A nanobody against a Flavobacteriaceae short-chain dehydrogenase, mutation by mutation

The target is a short-chain dehydrogenase from Flavobacteriaceae, possibly one domain of the full protein. The binder is a nanobody of 125 residues, numbered straight along the chain. Every structure and every outcome below is a computer prediction; none has been tested at the bench.

Target sequence: MNFNNKVIWITGASSGIGKALVASLAKQNCQLIISSRRLTDLETVKNAQPNPENIACVPFDLADYNNMLPIVESAIGRFGTIDILINNGGIS
Starting nanobody: DVQLVESGGGLVNPGGSLRLSCAASGRTFSSAAMGWFRQAPGKEREFVVAILDNGITIDAVSLEGRFTISRDNAKNTVYLQINSLRPEDTAVYYCASSTTDDILGLAYEDEYDYWGQGTLVTVSS

Co-folded model of the target and the binder:
């Protein structure tokens, strides 16, 4: 299985299973959008990867789910598309 | 060893909503990943959404968030809520299960070991 040339959005990305998914996918030729509540936690995860230029941080608070359109537009704007959402952090 | 039976399909008007159910029998439902696929007339089967035993979901973003998967392990049942139905959503919807621990592979049908017979959803044009 590979995700070459895909743009993948991962929520809950700064710890646990989400962080492990980022590390696994960062080894592939794909682009990642990673989200959690705190930008600094996301930056730590991104900068630990071998190709951090392929990772964009889009922080947001899950309590703000009713105002998701600007967040989705910001995420799309990072790499122009989103092909897959891995929802570890609870977006609906 | 796992049998999957979909239900809840039918004829619906555009803009409507429908909830599909997939009843599983077998001993491993609570640990299985469950997925929904669909096949429109004349097209290849395509991935819709999947849910792992721990609640992580994997979604095809091209479906614009109109499809929501949930699971009820006490009833051995997985659900697909379909909102804002469009004529292009007309398809046979298939439930599938996998014992893989490869979260990233669940978007691909070859990772699923067991399949239901499908339920037809028709959205009038």
């Amino acid at each position: 299985m590979n995700f070459n040339n895909k743009v993948i959005w991962i929520t809950g990305a700064s710890s646990g299973i989400g962080k492990a998914l980022v590390a696994s996918l960062a080894k592939q030729n794909c682009q990642l959008i990673i989200s959690s509540r705190r930008l600094t936690d996301l930056e730590t995860v991104k900068n630990a990867q071998p190709n951090p230029e392929n990772i964009a941080c889009v922080p947001f608070d899950l309590a703000d789910y009713n105002n998701m359109l600007p967040i989705v537009e910001s995420a799309i704007g990072r790499f122009g598309t989103i092909d897959i959402l891995i929802n570890n952090g609870g977006i609906s | 060893d796992v049998q999957l039976v979909e239900s809840g399909g039918g004829l619906v008007n555009p803009g409507g909503s429908l909830r599909l159910s997939c009843a599983a029998s077998g001993r491993t439902f609570s640990s299985a990943a469950m997925g929904w696929f669909r096949q429109a007339p004349g097209k290849e089967r395509e991935f819709v959404v999947a849910i792992l035993d721990n609640g992580i979901t994997i979604d095809a973003v091209s479906l614009e968030g109109r499809f929501t998967i949930s699971r009820d392990n006490a009833k051995n049942t997985v659900y697909l809520q379909i909102n804002s139905l469009r004529p292009e959503d007309t398809a046979v919807y298939y439930c599938a299960s996998s014992t893989t621990d490869d979260i990233l592979g669940l978007a691909y049908e070859d990772e699923y070991d067991y399949w239901g017979q499908g339920t037809l959803v028709t959205v009038s044009s």

The parent sequence sits against an oily patch of the target, formed by the chain start (M1 to F3), one face of a helix (I17, L21, L25) and a strand with its flanks (I82 to N88). From the nanobody's CDR2, I56 packs against target I17 and N88, while the backbones of T57 and D59 hydrogen-bond to the backbones of target N87 and L85. Framework V61 lies along target I82 to L85. From CDR3, I103 reaches target L21, L104 fills the space between F3, L21 and L25, Y108 covers M1 and F3 and hydrogen-bonds to the backbone of N2, and E111 rests on M1.

The first mutant carries I to F at position 56, in CDR2. The complex between the target and the I56F variant is predicted to bind far less tightly than the parent sequence, which stays. I56 packs on target I17 and N88; for F56 the model settles on no reliable placement, so no new contacts can be read. A likely reason is size: the broad aromatic ring may not fit where the slimmer isoleucine does.

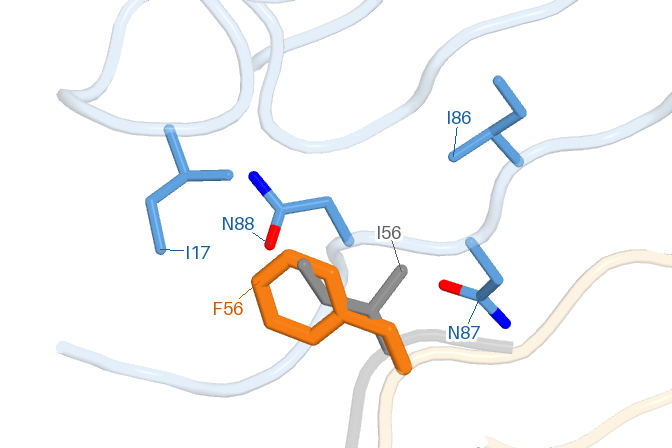
Close-up of I56F near target I17, I86, N87 and N88, with the old side chain gray, the new one orange and the target's residues blue. In every panel, a dashed line is a polar contact in that particular model; the text goes by what most predictions agree on, which may be fewer bonds.

The next mutant pairs I to T at position 58 in CDR2 with D to E at position 110 in CDR3. For this variant, predicted binding deteriorates badly, and the parent sequence is kept. I58 only grazes target I84 and L85, and D110 only grazes M1; neither replacement gets a dependable position. Threonine is more polar than isoleucine, which may suit this oily strand poorly, but the two mutations are not separated.

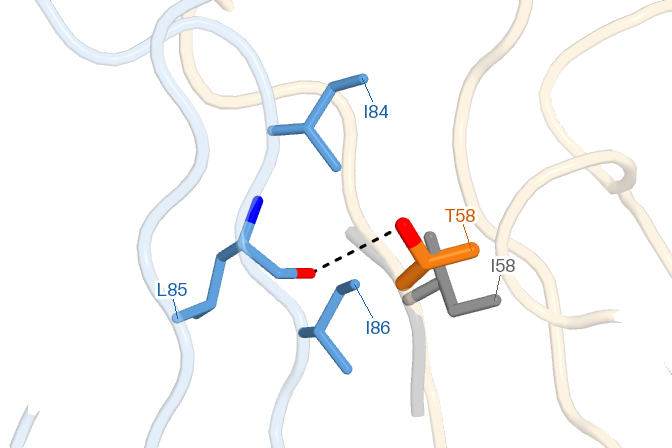
Close-up of I58T near target I84, L85 and I86.

Now G to N at position 55 and I to V at position 56, neighbors in CDR2. The predicted affinity declines, plainly, and the parent sequence remains. G55 has no lasting contact with the target, while I56 has its packing on I17 and N88. The mutant's pose is too uncertain to show what replaces it. Valine is one carbon shorter than isoleucine, so it may fill the spot less well, though N55 could also be to blame.

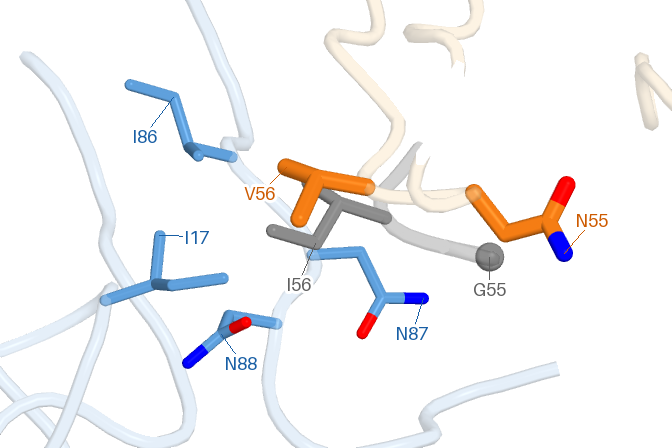
Close-up of G55N and I56V near target I17, I86, N87 and N88.

The following mutant joins N to Q at position 54 in CDR2 with L to F at position 104 in CDR3. With these two, the overall complex seems much more loosely bound in the prediction, so the parent sequence carries on. N54 touches target I17 only lightly, whereas L104 packs on F3, L21 and L25. Neither new side chain is placed with confidence. Phenylalanine is bulkier than leucine and may crowd that pocket, but the pair leaves this open.

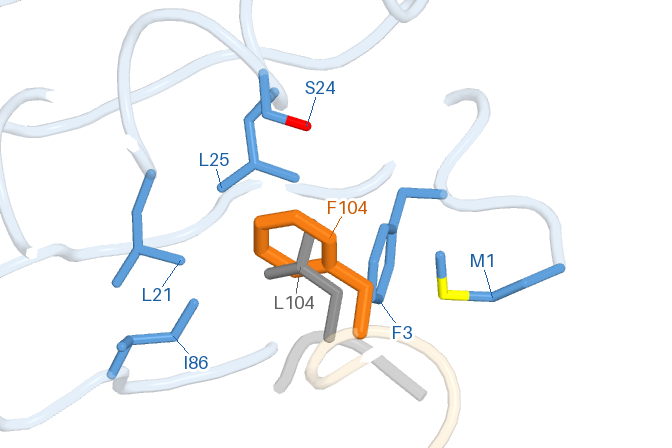
Close-up of L104F near target M1, F3, L21, S24, L25 and I86.

Position 54 is then changed alone, N to L. The complex between the target and the N54L variant is predicted to bind about as tightly as the parent sequence, which is retained. L54 makes the same light touch on target I17 as N54, and V61 gains a backbone hydrogen bond with target D83. With so little contact at position 54, the swap from polar to oily probably has little to act on.

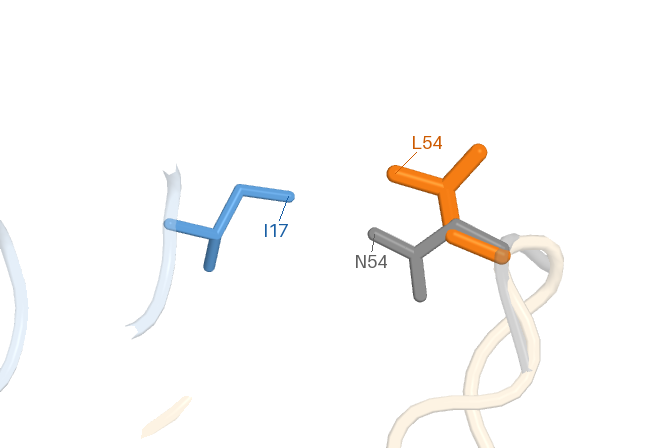
Close-up of N54L near target I17.

I to L at position 56 comes together with Y to L at position 108 in CDR3. For this variant, binding to the target probably deteriorates, by a large margin, and the parent sequence stands. At stake are I56's packing on target I17 and N88, and Y108's packing on M1 and F3 with its side-chain hydrogen bond to the backbone of N2. No trustworthy pose shows what the leucines do. Leucine at 108 has neither ring nor hydroxyl, a plausible part of the loss.

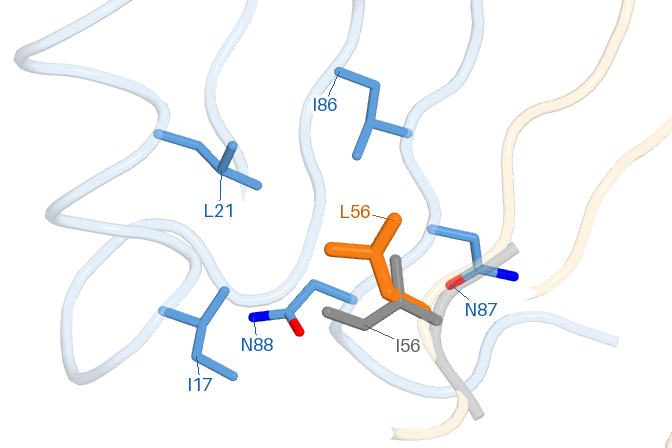
Close-up of I56L near target I17, L21, I86, N87 and N88.

The next pair is I to H at position 58 and G to P at position 105, in CDR3. The predicted affinity declines sharply, and the parent sequence is unchanged. I58 brushes target I84 and L85, and G105 brushes M1; the mutant's own contacts cannot be read reliably. Histidine is polar where isoleucine is oily, and proline stiffens a loop where glycine is flexible. Either could hurt.

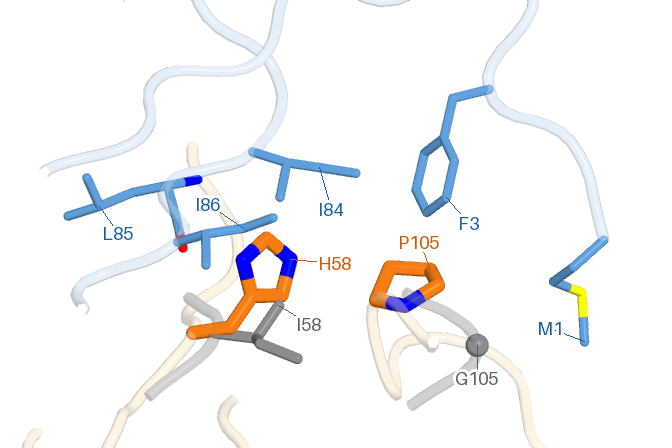
Close-up of I58H and G105P laid onto the earlier design's pose, near target M1, F3, I84, L85 and I86.

Position 105 is tried again by itself, G to E. With G105E, the overall complex seems far more tightly bound in the prediction, and this mutant becomes the parent sequence. E105 itself makes no lasting contact, and G105's light touch on target M1 goes. Elsewhere F47 now packs on M1, and I58 packs on F3 and I84; V61 gives up I82 and I84, and Y108 loses its hydrogen bond to N2. The firmer seat of oily I58 may help, but these mixed contacts do not account for so large a gain.

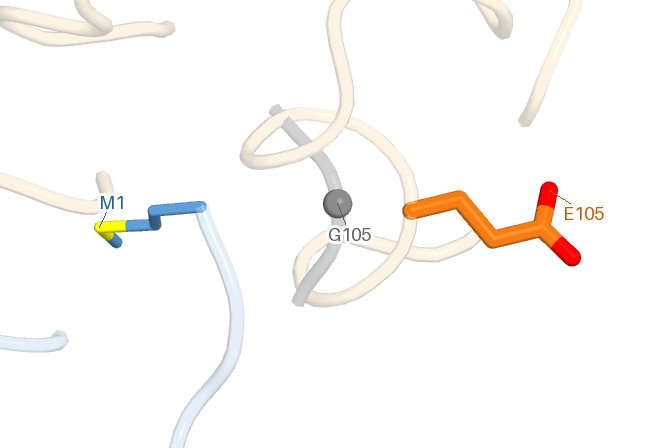
Close-up of G105E near target M1.

On this new parent, I to L at position 103 and Y to V at position 108 are made together, both in CDR3. The complex is predicted to bind far less tightly than the parent sequence, which stays. I103 packs on target L21, and Y108 on M1, N2 and F3; the replacements have no settled pose. Valine lacks the aromatic ring that covers the target's chain start, a likely weakness, though I103L is not cleared.

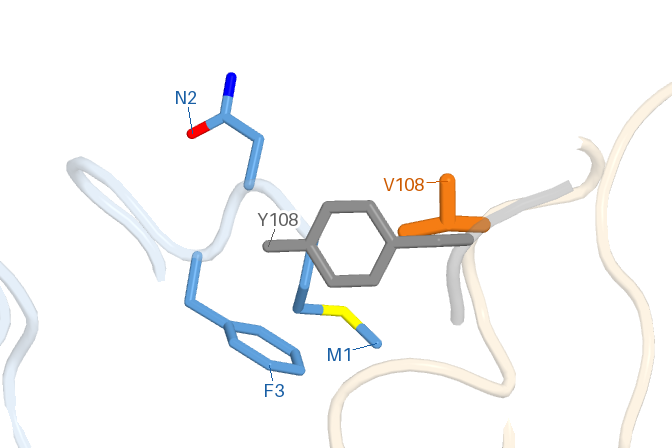
Close-up of Y108V near target M1, N2 and F3.

D to I at position 59, in CDR2, is a single mutation. For the D59I variant, predicted binding deteriorates, plainly but not drastically, and the parent sequence is kept. The backbone hydrogen bond to target L85 survives, I59 adds packing on L85, and V61 gains I82, D83 and I84. More contact accompanies a poorer prediction, so the contacts do not explain this result.

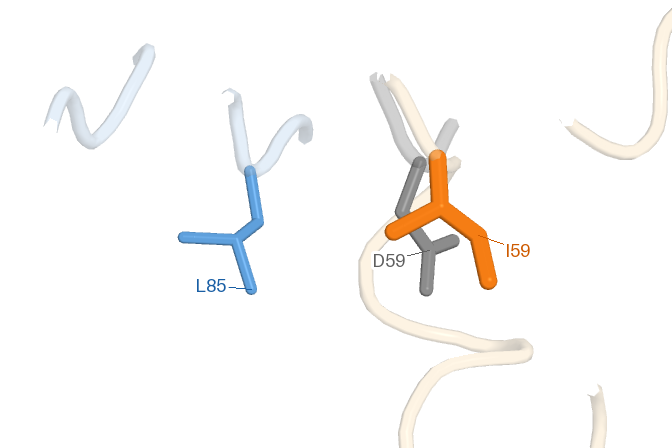
Close-up of D59I near target L85.

F to S at position 29, in CDR1, is combined with Y to F at position 108. The predicted affinity improves, plainly, and the double mutant becomes the parent sequence. Position 29 has no lasting contact before or after. F108 keeps its packing on target M1 and F3, and E105 now packs on M1, while F47 and A107 let go of M1. Phenylalanine keeps the ring and drops a hydroxyl that was no longer hydrogen-bonded to the target, which may suit this oily spot. The pair shares the credit.

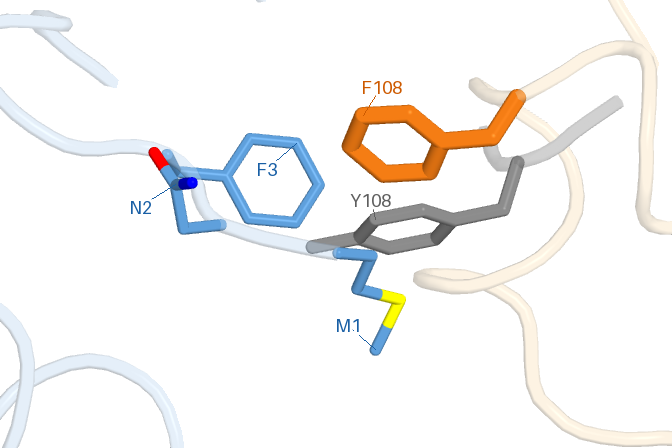
Close-up of Y108F near target M1, N2 and F3.

N to D at position 54 is tested alone. With N54D, the overall complex seems about as tightly bound in the prediction, and the parent sequence is retained. D54 touches target I17 as lightly as N54 does. Even a new negative charge appears to matter little at this thin contact.

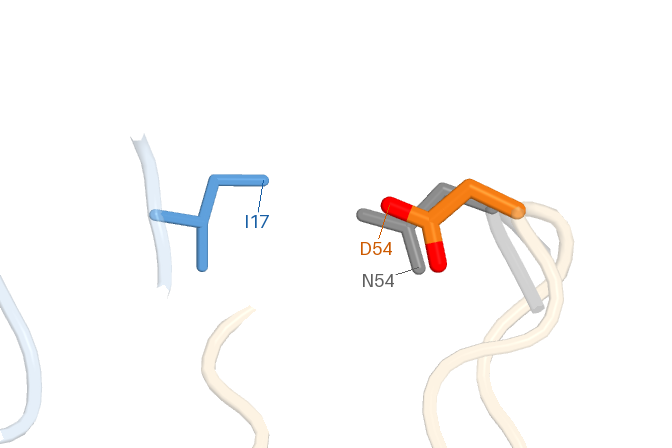
Close-up of N54D near target I17.

A to G at position 33, in CDR1, joins D to S at position 59. The complex between the target and this variant is predicted to bind more tightly than the parent sequence, a plain gain, and it takes over as parent. Position 33 has no lasting contact in either version, and S59 keeps the backbone hydrogen bond to target L85. Serine removes a negative charge beside an oily strand while staying small and polar, which may help, but A33G could contribute too.

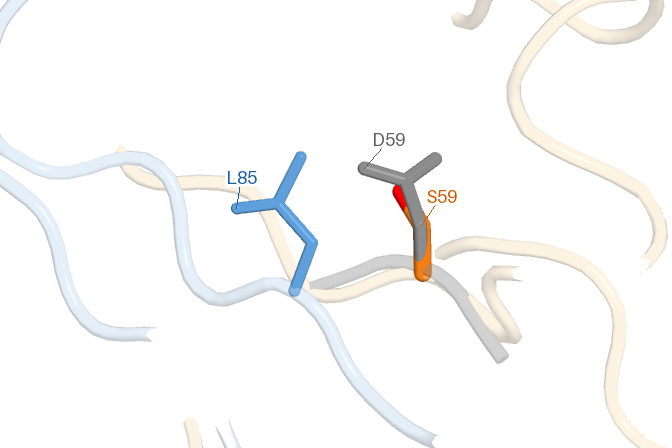
Close-up of D59S near target L85.

T to V at position 99, at the start of CDR3, comes next. For the T99V variant, predicted binding persists about unchanged, and the parent sequence remains. Neither side chain has a lasting contact with the target, which probably explains why trading a hydroxyl for a methyl matters so little.

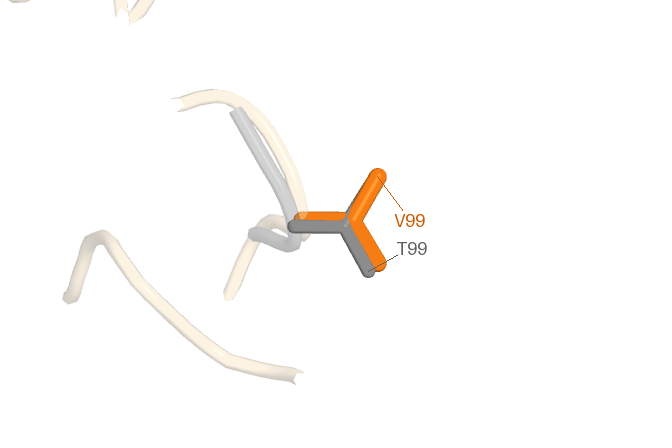
Close-up of T99V, with no target residue close enough to be drawn.

I to L at position 58 is paired with A to S at position 107, in CDR3. The predicted affinity declines sharply, and the parent sequence stays. L58 still packs on target F3, I84 and I86, as I58 does. A107 packs on F3; S107 instead packs on M1 and forms a backbone hydrogen bond with it. F47 gains M1 and E105 loses it. These modest changes do not explain so large a drop.

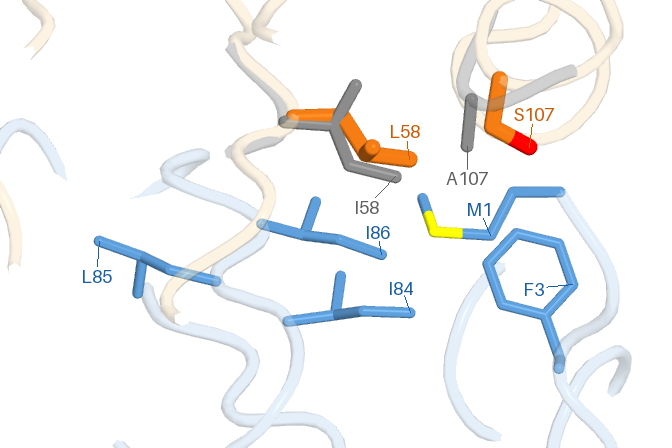
Close-up of I58L and A107S near target M1, F3, I84, L85 and I86.

L to Q at position 104 and A to M at position 107 are combined. With them, the overall complex seems far more loosely bound in the prediction, and the parent sequence is kept. Q104 holds target F3 and L25 and hydrogen-bonds to S24, but loses L21. M107 keeps F3 and adds I84, while F108 loses N2. A polar side chain in an oily pocket is a likely cost, though M107 may share it.

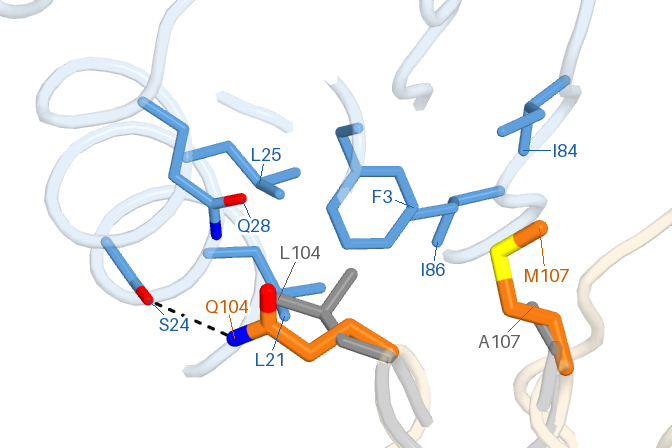
Close-up of L104Q and A107M near target F3, L21, S24, L25, Q28, I84 and I86.

L to A at position 104 is joined with F to H at position 108. The complex is predicted to bind less tightly than the parent sequence, plainly so, and the parent is not replaced. A104 keeps only target F3, losing L21 and L25. H108 still packs on M1 and F3 but not N2, and I103 gains I86. Alanine is probably too small to fill the space L104 fills, and histidine is more polar than phenylalanine.

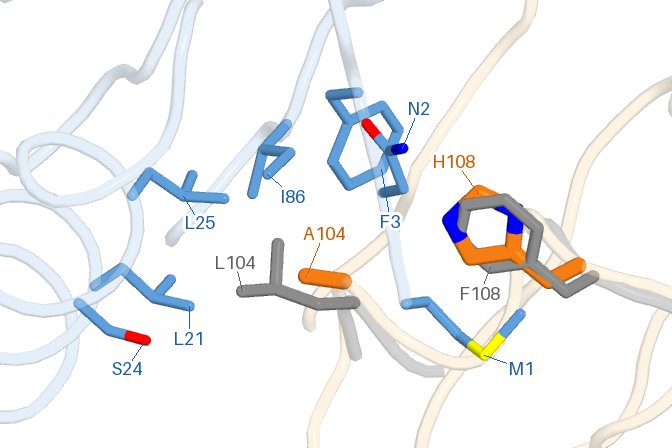
Close-up of L104A and F108H near target M1, N2, F3, L21, S24, L25 and I86.

The best design overall therefore carries G105E, F29S, Y108F, A33G and D59S, and is predicted to bind far more tightly than the starting nanobody.

Final nanobody: DVQLVESGGGLVNPGGSLRLSCAASGRTSSSAGMGWFRQAPGKEREFVVAILDNGITISAVSLEGRFTISRDNAKNTVYLQINSLRPEDTAVYYCASSTTDDILELAFEDEYDYWGQGTLVTVSS

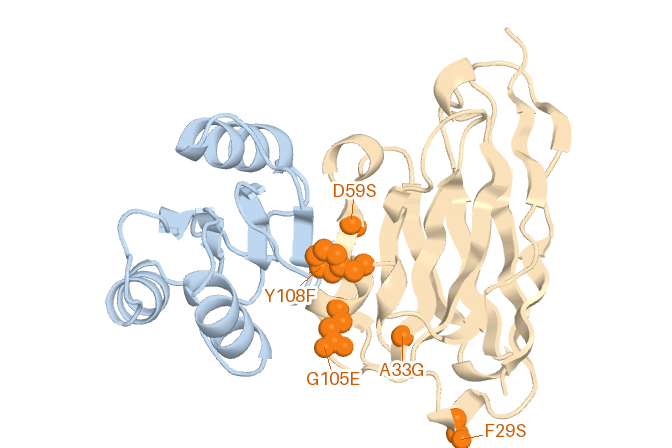
The whole final complex, with the target pale blue, the nanobody pale orange and the side chains that differ from the start shown as orange spheres.

What this target wants, as far as the predictions go, is an oily, closely fitted surface. They favor isoleucine at 56, where phenylalanine alone does great harm and valine or leucine fails in company. They favor isoleucine at 58 and leucine at 104, since every replacement tried there sits in a losing pair, and an aromatic ring at 108, best as phenylalanine. At 59 the backbone bond to target L85 persists whatever the side chain; serine appears in a winning pair, and isoleucine alone does worse. Glutamate at 105 has the clearest support, as a large gain from one mutation. Positions 54 and 99 tolerate the single changes tried. The things to avoid are polar or undersized side chains at 104, loss of the ring at 108 and, more tentatively, proline at 105 or any change from alanine at 107, because those were only tried alongside other mutations.